# An antibody Fv against a DUF4280 domain-containing protein

The starting design is an antibody Fv that sits with both its heavy chain (HC) and its light chain (LC) against the target, a DUF4280 domain-containing protein. All structures and binding effects here come from a predictive model, not from experiments.

Target: MPGLILHFGASVMCAHPPGLVTLPAPVQQKVLVGMQPVATALDTWLVSGCALTSSGGPFCATVQWQMFSTKVLAGGQPVVLQPSPPPGTGVGTGVSAPGPPMVQMMQIKVRGV

Starting design: VH: DVQLQESGPSLVKPSQTLSLTCSVTGDSITRSLWSWIRKFPGNRLEYMGYVSPDGRTVYNPSLKSRISITRDTSKNQYYLDLNSVTTEDTATYYCANLDQGYWGQGTLVTVSA VL: DIVLTQSPATLSVTPGNSVSLSCRASQSVGTLLHWYQQKSHESPRLLIKAAKFRFSGIPSRFSGSGSGTDFTLSINSVETEDFGMYFCQQQYYLPYTFGGGTKLEIK

The predicted pose of the binder on its target:
């Protein structure tokens, strides 16, 4: 499935605004897109400020991406792909409080399959 | 390298509070989720809860009235308090960063009169 | 709570043979299912993240598959260092839960 290669520094929100989704510690930093490390299947994307955190129940703690390249690897792991340019619904889900993340901004030039 | 080490008493009397410290080196506790897990005799594992990068906590509902997870970011440590323990709380307690695969060595805490 | 049922409870195998370990969830966990190895007196070691992604430093003889409710950990050509306990863990919904484990032992 072709898609845009996701990377460190992309602007992403969880399904429950204003929850901010970030990648603070990319697993690999050698393979870049737009001068930013490419995201892979082993990266953990953290959420801060999920609107559900005030409830005492489940809230988004991390995002698990669900769309990966079948051919492109970085650090031995499949790279994360997104099918559409931002802004839009990302292919992934919140962990602890399921719901799709929203990709607000990312690079739009480099695609993988 | 990231290392986690549990510390605290190995023997606690019933009705007292079990208190453990996880000391983390090689990474900041403000950059990931940090968990407590325990393993009972007979190899049953139970997820207890976590503290998030912004200091918020999530607890297993089975423990919610008894558990407290706190942290001290200046010492790079996080803590488990489990109140009103019984012999059924005897277990090996682990601190862990589940997303990055780091676990402490575990500490056996025995609850007995 | 989502119950994870591992089978068999014990697998006896001669080194060099291949095995498959099963984990079944009481309801769908998507792909948010992880596999751990734990040897005696050691901490759990993450083997497979998110059903199929082998974690850093894990030998290629380990592989994972499945989604939804049925998951498999495969070990091709078991080595003596592989004996121990194997646990699955779901991270789909709180509380996160672990399976009861499969003991892999020498035949």
């Amino acid at each position: 499935m072709p898609g845009l290669i996701l990377h460190f520094g992309a602007s992403v929100m969880c399904a429950h605004p204003p929850g901010l989704v970030t990648l603070p510690a990319p697993v690999q930093q050698k393979v870049l897109v737009g001068m930013q490390p490419v995201a892979t299947a082993l990266d953990t994307w953290l959420v801060s400020g999920c609107a559900l955190t005030s409830s005492g129940g489940p809230f988004c703690a991390t995002v698990q991406w669900q769309m990966f390249s079948t051919k492109v690897l970085a650090g031995g792991q499949p790279v994360v792909l997104q099918p559409s340019p931002p802004p839009g619904t990302g292919v992934g889900t919140g962990v602890s409080a399921p719901g799709p993340p929203m990709v607000q901004m990312m690079q739009i030039k480099v695609r993988g399959v | 390298d990231v290392q986690l080490q549990e510390s605290g008493p190995s023997l606690v009397k019933p009705s007292q509070t079990l208190s453990l410290t996880c000391s983390v080196t090689g990474d900041s506790i403000t950059r990931s989720l940090w968990s407590w897990i325990r393993k009972f005799p007979g190899n049953r594992l139970e997820y207890m809860g976590y503290v998030s990068p912004d200091g918020r906590t999530v607890y297993n509902p089975s423990l919610k009235s008894r558990i407290s997870i706190t942290r001290d970011t200046s010492k790079n440590q996080y803590y488990l308090d489990l109140n009103s323990v019984t012999t059924e709380d005897t277990a090996t307690y682990y601190c862990a960063n589940l997303d990055q695969g780091y676990w402490g060595q575990g500490t056996l805490v025995t609850v007995s009169a | 709570d989502i119950v994870l049922t591992q089978s068999p409870a014990t697998l006896s195998v001669t080194p060099g043979n291949s095995v498959s370990l099963s984990c079944r969830a009481s309801q769908s966990v998507g792909t948010l299912l992880h596999w751990y190895q734990q040897k005696s007196h050691e901490s759990p070691r993450l083997l497979i993240k998110a059903a199929k992604f082998r974690f850093s430093g894990i030998p290629s003889r380990f592989s994972g598959s499945g989604s939804g409710t049925d998951f498999t950990l495969s070990i091709n050509s078991v080595e003596t260092e592989d004996f121990g306990m194997y646990f699955c863990q779901q991270q789909y919904y709180l509380p996160y839960t672990f399976g009861g484990g499969t003991k892999l032992e020498i035949k």

Numbering runs sequentially along each chain, without an antibody scheme. Binder residues carry HC or LC, and all others belong to the target.

On the heavy side, HC L33, HC Y50 and HC V58 cover target F59 and A61, HC R56 hydrogen-bonds to T53, and HC D99 rests on T44. LC K49, a framework residue, hydrogen-bonds to T44 and the L42 backbone. Nearby, LC F53 lies against A41, F68 and P78, the LC R54 backbone bonds to Q77, and LC F55 covers L42. LC L32 meets Q64 and V95, while CDR-L3 reaches S96 and P98.

## CDR-H2 and the target from L46 to F59

Step 1. Carrying HC P53I, the binder forms a predicted interaction with the target that is far stronger than that of the starting design. The proline only grazes target L46, whereas isoleucine lies along L46, V47 and S48. Its branched hydrocarbon probably buries more of this strand, and removing the proline ring may let the loop settle. HC D54 now meets S48 and hydrogen-bonds to the G49 backbone, and HC R31 reaches P24. This variant becomes the current lead.

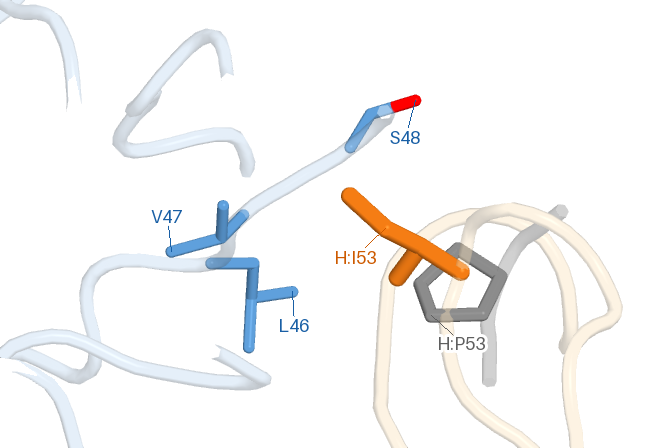
HC P53I beside target L46, V47 and S48, with the old side chain gray, the new one orange and target residues blue. Dashes in these pictures mark polar contacts in a single prediction; the text follows the consensus of the predictions, so the two can differ.

Step 2. With HC I53P, HC Q100N and LC Y96K, predicted engagement of the target wanes sharply. The restored proline gives up the strand packing, and HC R31 and HC D54 lose P24 and S48. HC N100 gains a hydrogen bond to T44, while LC K96 finds no lasting partner. The reversion is a likely cause, given step 1, though the other mutations may contribute. The lead stays.

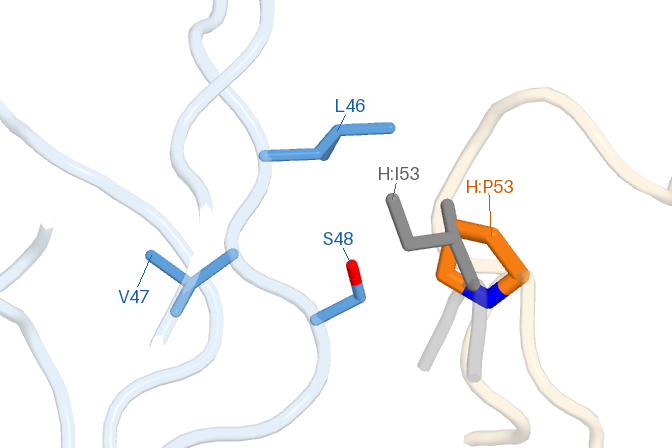
HC I53P with target L46, V47 and S48.

Step 3. Against the target, the HC R56K variant is predicted to perform worse than the current lead. Arginine hydrogen-bonds to the backbone of C50 and T53 and leans on S54 and F59. Lysine touches T53 and F59 without those bonds, and HC R31 loses P24. The charge is unchanged, so in this background the cost may lie in losing arginine's broad, hydrogen-donating tip. The variant is set aside.

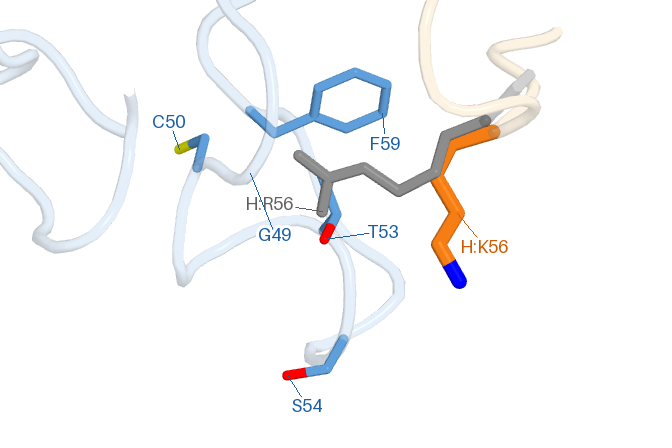
HC R56K among target G49, C50, T53, S54 and F59.

## The light-chain loops and the heavy-chain contacts at F59 and A61

Step 4. Modeling suggests that, upon LC G30Y, LC L32T and LC Y92Q, the binder gains affinity for the target. LC Y30 lays a ring against V91 and P98, where glycine had no stable contact. LC Q92, replacing a tyrosine that only brushed S96, rests on T93, hydrogen-bonds to the G92 backbone and pairs main chains with G94. LC T32 gives up leucine's packing against Q64 and V95.

Elsewhere, LC T31 bonds to Q66 and LC Y93 settles on S96 and P98, while HC Y50 loses A61 and HC I53 loses V47. Covering nonpolar side chains while satisfying the target's backbone plausibly explains the gain, but no single mutation can be credited. All three enter the current lead.

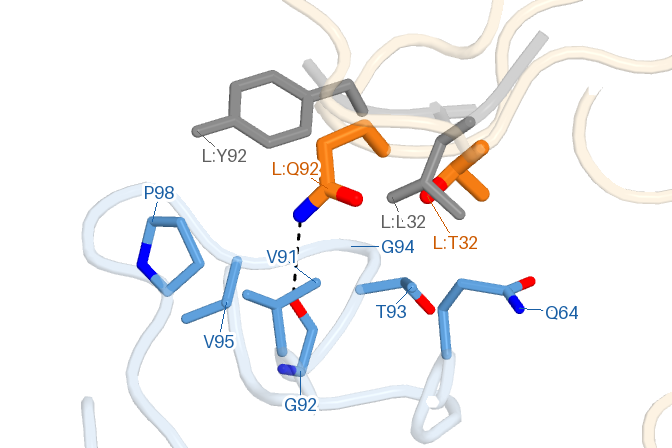
LC Y92Q and LC L32T with target Q64, V91 through V95, and P98.

Step 5. With the current lead as the baseline, combining HC L33V, LC T31A and LC Y93H lowers predicted affinity. Valine is shorter than leucine and scarcely reaches L46 and A61. Alanine lacks a hydroxyl for the bond to Q66, and histidine does not reproduce tyrosine's fit against S96 and P98. HC Y50 and HC S52 move onto F59, but this apparently cannot offset trimming three contacting side chains. None is kept.

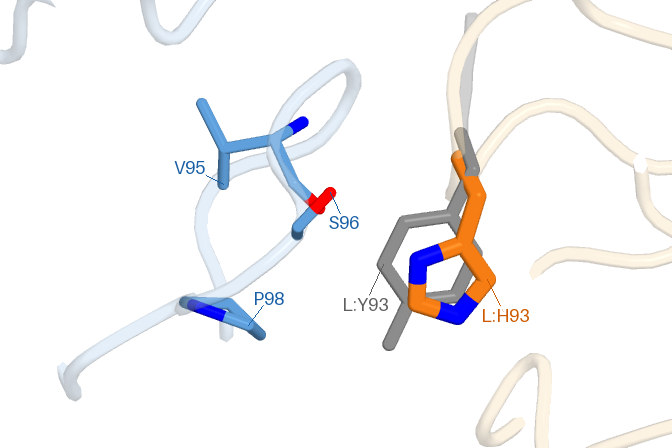
LC Y93H beside target V95, S96 and P98.

Step 6. Carrying HC R56K and HC D99N, the binder is predicted to interact far more weakly than the current lead. In the lead, HC R56 bonds to the C50 backbone and touches F59, while HC D99 sits against T44 and bonds to it through its own backbone. The variant cannot be placed reliably on the target, so contacts cannot explain the drop. The lead is unchanged.

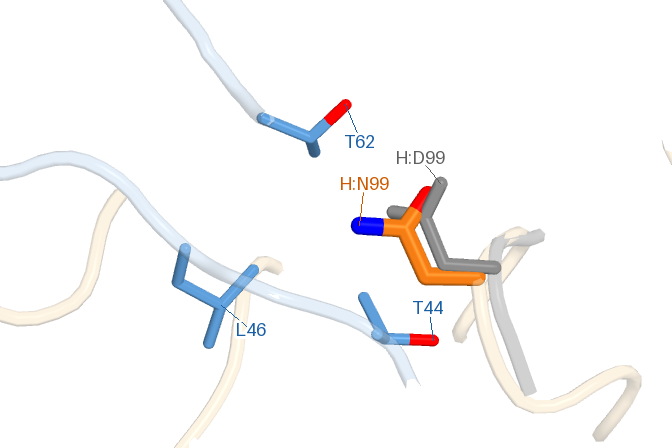
HC D99N near target T44, L46 and T62, with the variant laid onto the earlier design's pose.

Step 7. With HC R56Y, LC Q91R and LC Y93L, computed engagement of the target persists about unchanged. HC Y56 loses the C50 bond and only skims F59. LC R91 stays at the fringe of T93 and G94, as glutamine did. LC L93 keeps S96 and trades P98 for V95, while LC Q92 gains a main-chain bond with V95 but slips off T93. Gains and losses may cancel, and the lead stays.

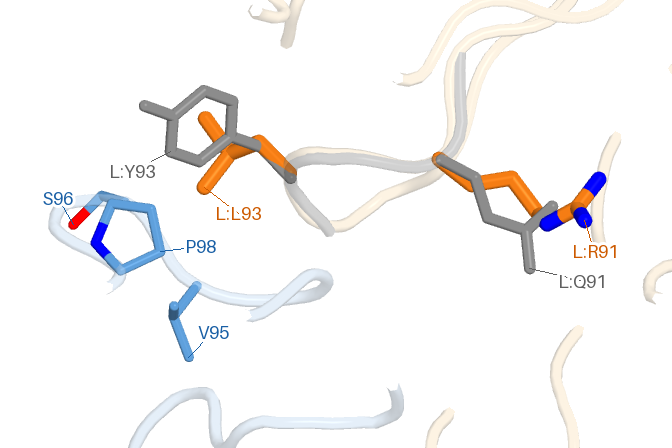
LC Y93L and LC Q91R with target V95, S96 and P98.

Step 8. Against the target, the variant with HC L33I and HC R56K is predicted to perform better than the current lead. Isoleucine covers L46 and A61 just as leucine did, and lysine keeps F59 but loses the C50 bond, so the contacts do not explain the gain. Since HC R56K alone was unfavorable in step 3, a better-shaped fit of HC I33 is plausible, but the background has changed and that mutation is not isolated. Both are carried forward.

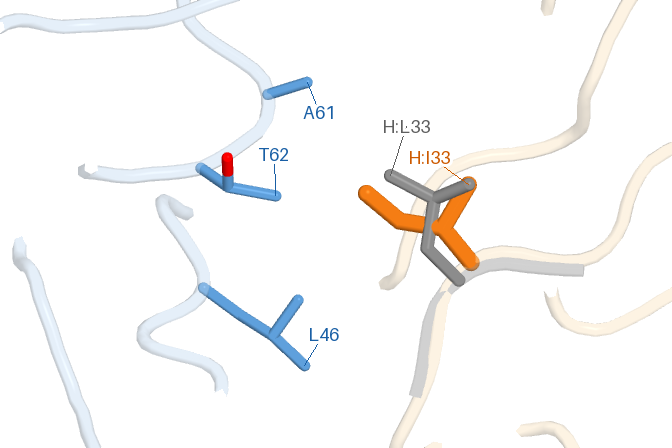
HC L33I beside target L46, A61 and T62.

Step 9. Modeling suggests that, upon HC D99N, LC T32V and LC Q92L, the binder loses affinity. HC N99 keeps aspartate's contacts with T44, and LC V32 sits more firmly against Q64 and T93. LC L92 retains T93 and the G94 main-chain bond and adds P98, but its hydrocarbon side chain cannot bond to G92. LC Y30 also loses P98. The added nonpolar contact seems a poor trade for these losses, and the lead stays.

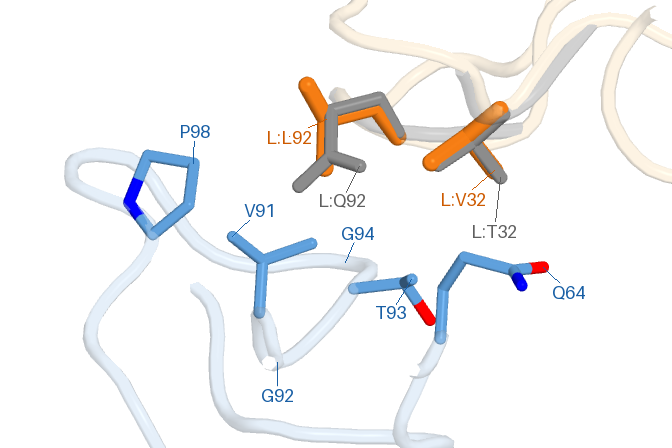
LC Q92L and LC T32V with target Q64, V91 through G94, and P98.

## Around target L42, L46 and A61

Step 10. With the current lead as the baseline, HC Y50E, LC F55I and LC S56G together keep predicted affinity about level. HC Y50 is only lightly engaged with F59 and A61, and glutamate merely brushes A61. LC I55 covers L42 less well than phenylalanine, while LC G56 is as marginal there as serine. HC D99 loses its backbone bond to T44. These contacts appear to have some slack, but the mutations are not adopted.

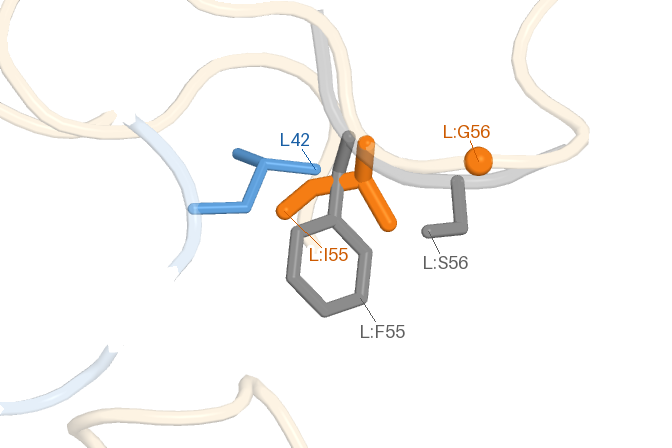
LC F55I and LC S56G beside target L42.

Step 11. Carrying HC S32N, the binder forms a modeled interaction that roughly matches that of the current lead. Serine and asparagine both just graze L46, and HC S52 gains contact with F59. Exchanging small polar residues at this edge seems to matter little, so the lead keeps its serine.

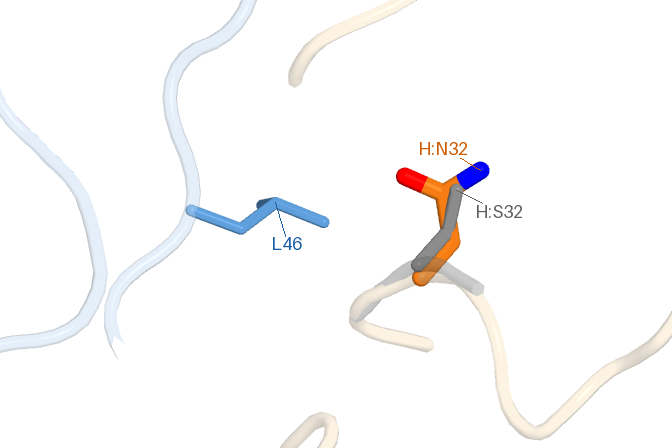
HC S32N beside target L46.

Step 12. With HC I53L, LC Y30H and LC L94H, predicted engagement of the target wanes. HC L53 holds L46 and S48 but misses V47, perhaps because it branches farther from the backbone than isoleucine. The smaller, more polar ring of LC H30 leaves V91 and P98, and LC H94 keeps P58 but loses G94. Each site sheds contact, so the cost cannot be assigned to one. The variant is dropped.

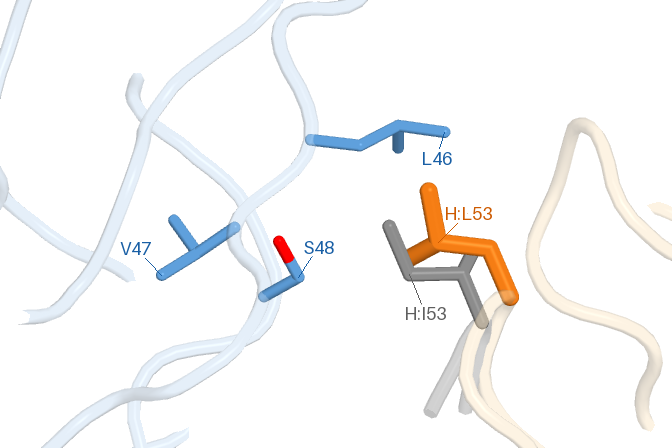
HC I53L along target L46, V47 and S48.

Step 13. Against the target, the variant with HC S52M and LC T32E is expected to perform worse than the current lead. Both new side chains make more contact than the small ones they replace, methionine with F59 and A61 and glutamate with Q64 and T93. However, the hydrogen bonds from HC D54 to G49 and from HC D99 to T44 disappear. Extra bulk may nudge the loops out of position, and partly burying a charge may add a cost. Neither is kept.

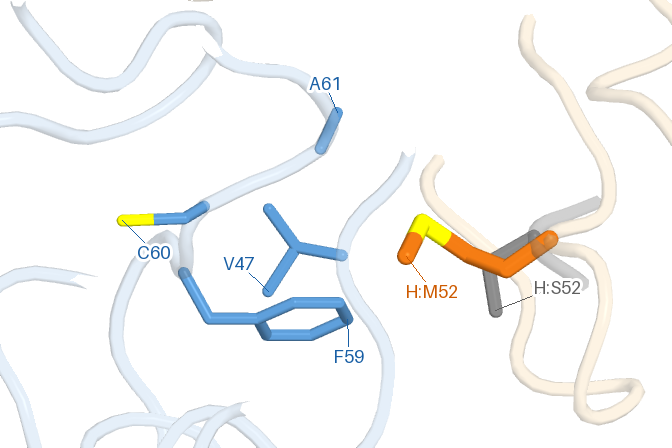
HC S52M among target V47, F59, C60 and A61.

Step 14. Modeling suggests that, upon HC S32N and LC F55R, the binder retains about the same affinity. HC N32 again only skims L46. Arginine gives up most of phenylalanine's contact with L42, and HC D99 loses its backbone bond to T44. As in step 10, the ring over L42 appears dispensable. The lead remains as it is.

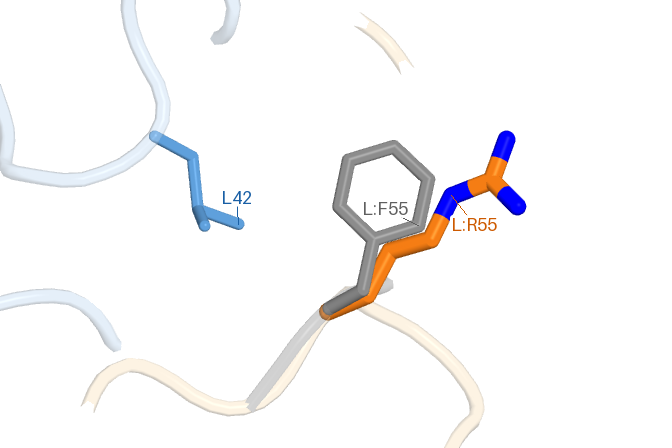
LC F55R beside target L42.

## The CDR1 and CDR2 loops of both chains

Step 15. With the current lead as the baseline, combining HC R31Y, HC I33S and HC K56W greatly lowers predicted affinity. In the lead, these positions respectively bond to the P24 backbone, cover L46 and A61, and rest on F59. None of the replacements holds a stable contact, the binder shifts on the target, and LC Y96 loses G94. Serine probably leaves a nonpolar patch uncovered, and the large rings may not fit, but the effects cannot be separated. The variant is discarded.

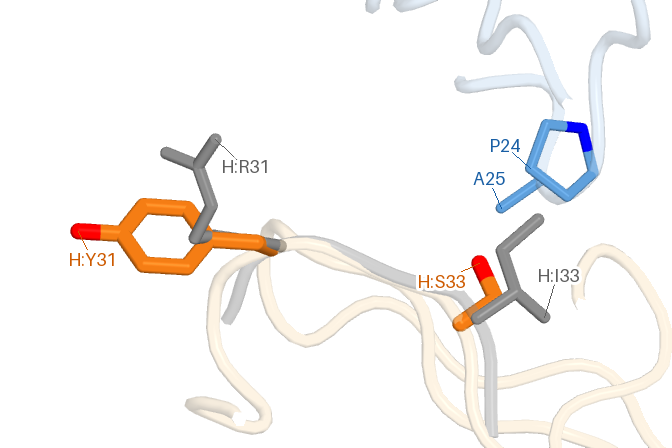
HC R31Y and HC I33S near target P24 and A25, with the old binder laid onto the new pose.

Step 16. Carrying LC Y30G, LC F55M and LC Q92L, the binder forms a predicted interaction far weaker than that of the current lead. Glycine vacates V91 and P98, and although LC L92 reaches both, it forfeits the G92 bond. LC M55 hardly meets L42. LC T31 switches its bonding from Q66 to Q64, which LC T32 also engages. Since other replacements of LC F55 were tolerated, LC positions 30 and 92 are the likelier sources of the loss. The lead stays.

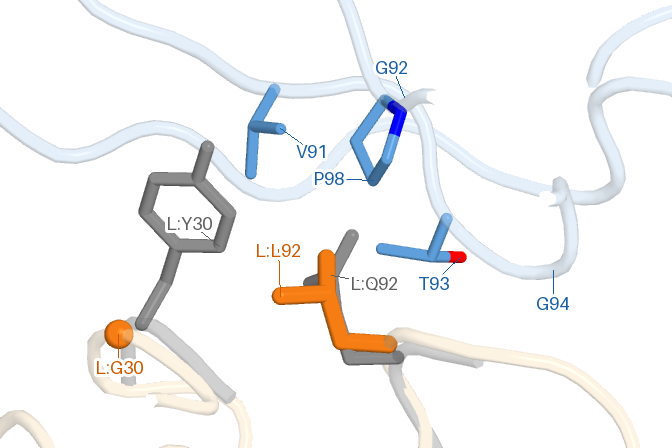
LC Q92L and LC Y30G with target V91 through G94 and P98.

Step 17. With HC S52N, LC T32V and LC A50M, computed engagement of the target wanes. HC N52 remains peripheral, near V47 and F59. LC V32 closes on T93 and LC M50 on Q64, where their predecessors made only glancing contact, and HC D54 adds a hydrogen bond to S48. These added contacts do not account for the decline. The mutations are left behind.

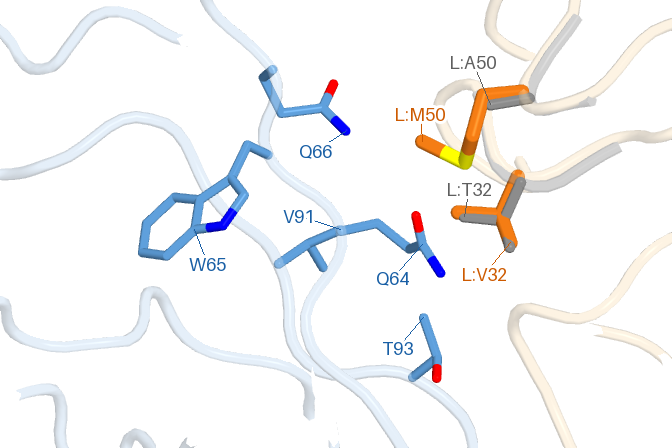
LC T32V and LC A50M among target Q64, W65, Q66, V91 and T93.

Step 18. Against the target, the HC V58T variant is predicted to perform about on par with the current lead. Threonine, similar in shape to valine but more polar, eases away from F59 while HC Y50 moves onto it, possibly compensating. The lead keeps its valine.

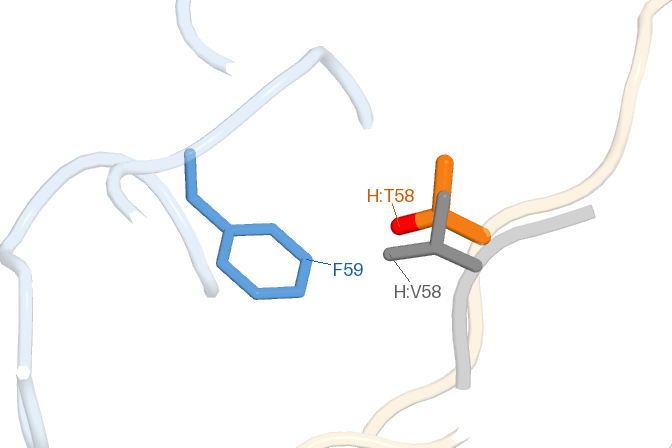
HC V58T beside target F59.

## The whole interface

The best design is the lead from step 8, predicted to bind far better than the start, with a confidently modeled interface. It carries HC L33I, HC P53I, HC R56K, LC G30Y, LC L32T and LC Y92Q.

Final design: VH: DVQLQESGPSLVKPSQTLSLTCSVTGDSITRSIWSWIRKFPGNRLEYMGYVSIDGKTVYNPSLKSRISITRDTSKNQYYLDLNSVTTEDTATYYCANLDQGYWGQGTLVTVSA VL: DIVLTQSPATLSVTPGNSVSLSCRASQSVYTTLHWYQQKSHESPRLLIKAAKFRFSGIPSRFSGSGSGTDFTLSINSVETEDFGMYFCQQQQYLPYTFGGGTKLEIK

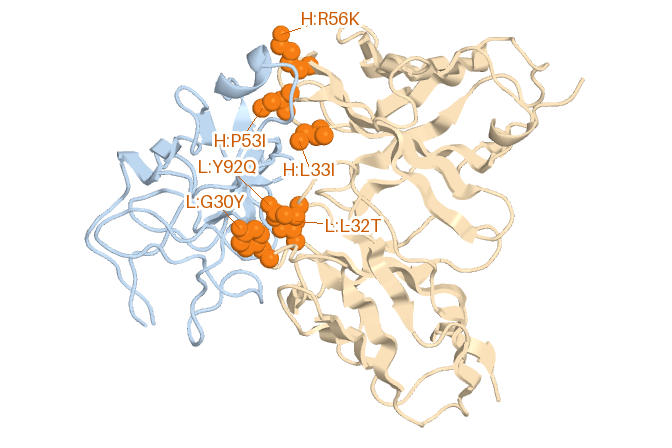
The final complex, with the target pale blue, the binder pale orange and side chains that differ from the start as orange spheres.

The predictions favor nonpolar cover on the target's strands, flanked by hydrogen bonds to its backbone. The clearest case is isoleucine at HC 53, lying along L46 to S48. Evidence from combined mutations supports isoleucine at HC 33 over L46 and A61, tyrosine at LC 30 over V91 and P98, and glutamine at LC 92 as a hydrogen-bond donor to G92. The preference at HC 56, beside F59, is less settled: arginine beats lysine in the one direct comparison, yet the best design has lysine. HC D54, LC K49, LC F53 and LC R54 also line the interface, but their importance is untested.

The predictions tolerate the substitutions tried at HC 32, HC 50, HC 58 and LC 56, and isoleucine or arginine at LC 55. They disfavor proline at HC 53, along with combinations that shrink HC 33 or LC 30, put leucine at LC 92, enlarge HC S52, or replace LC T32 with valine or glutamate. More contact alone does not improve predicted binding, especially when it comes at the expense of hydrogen bonds to the target's backbone.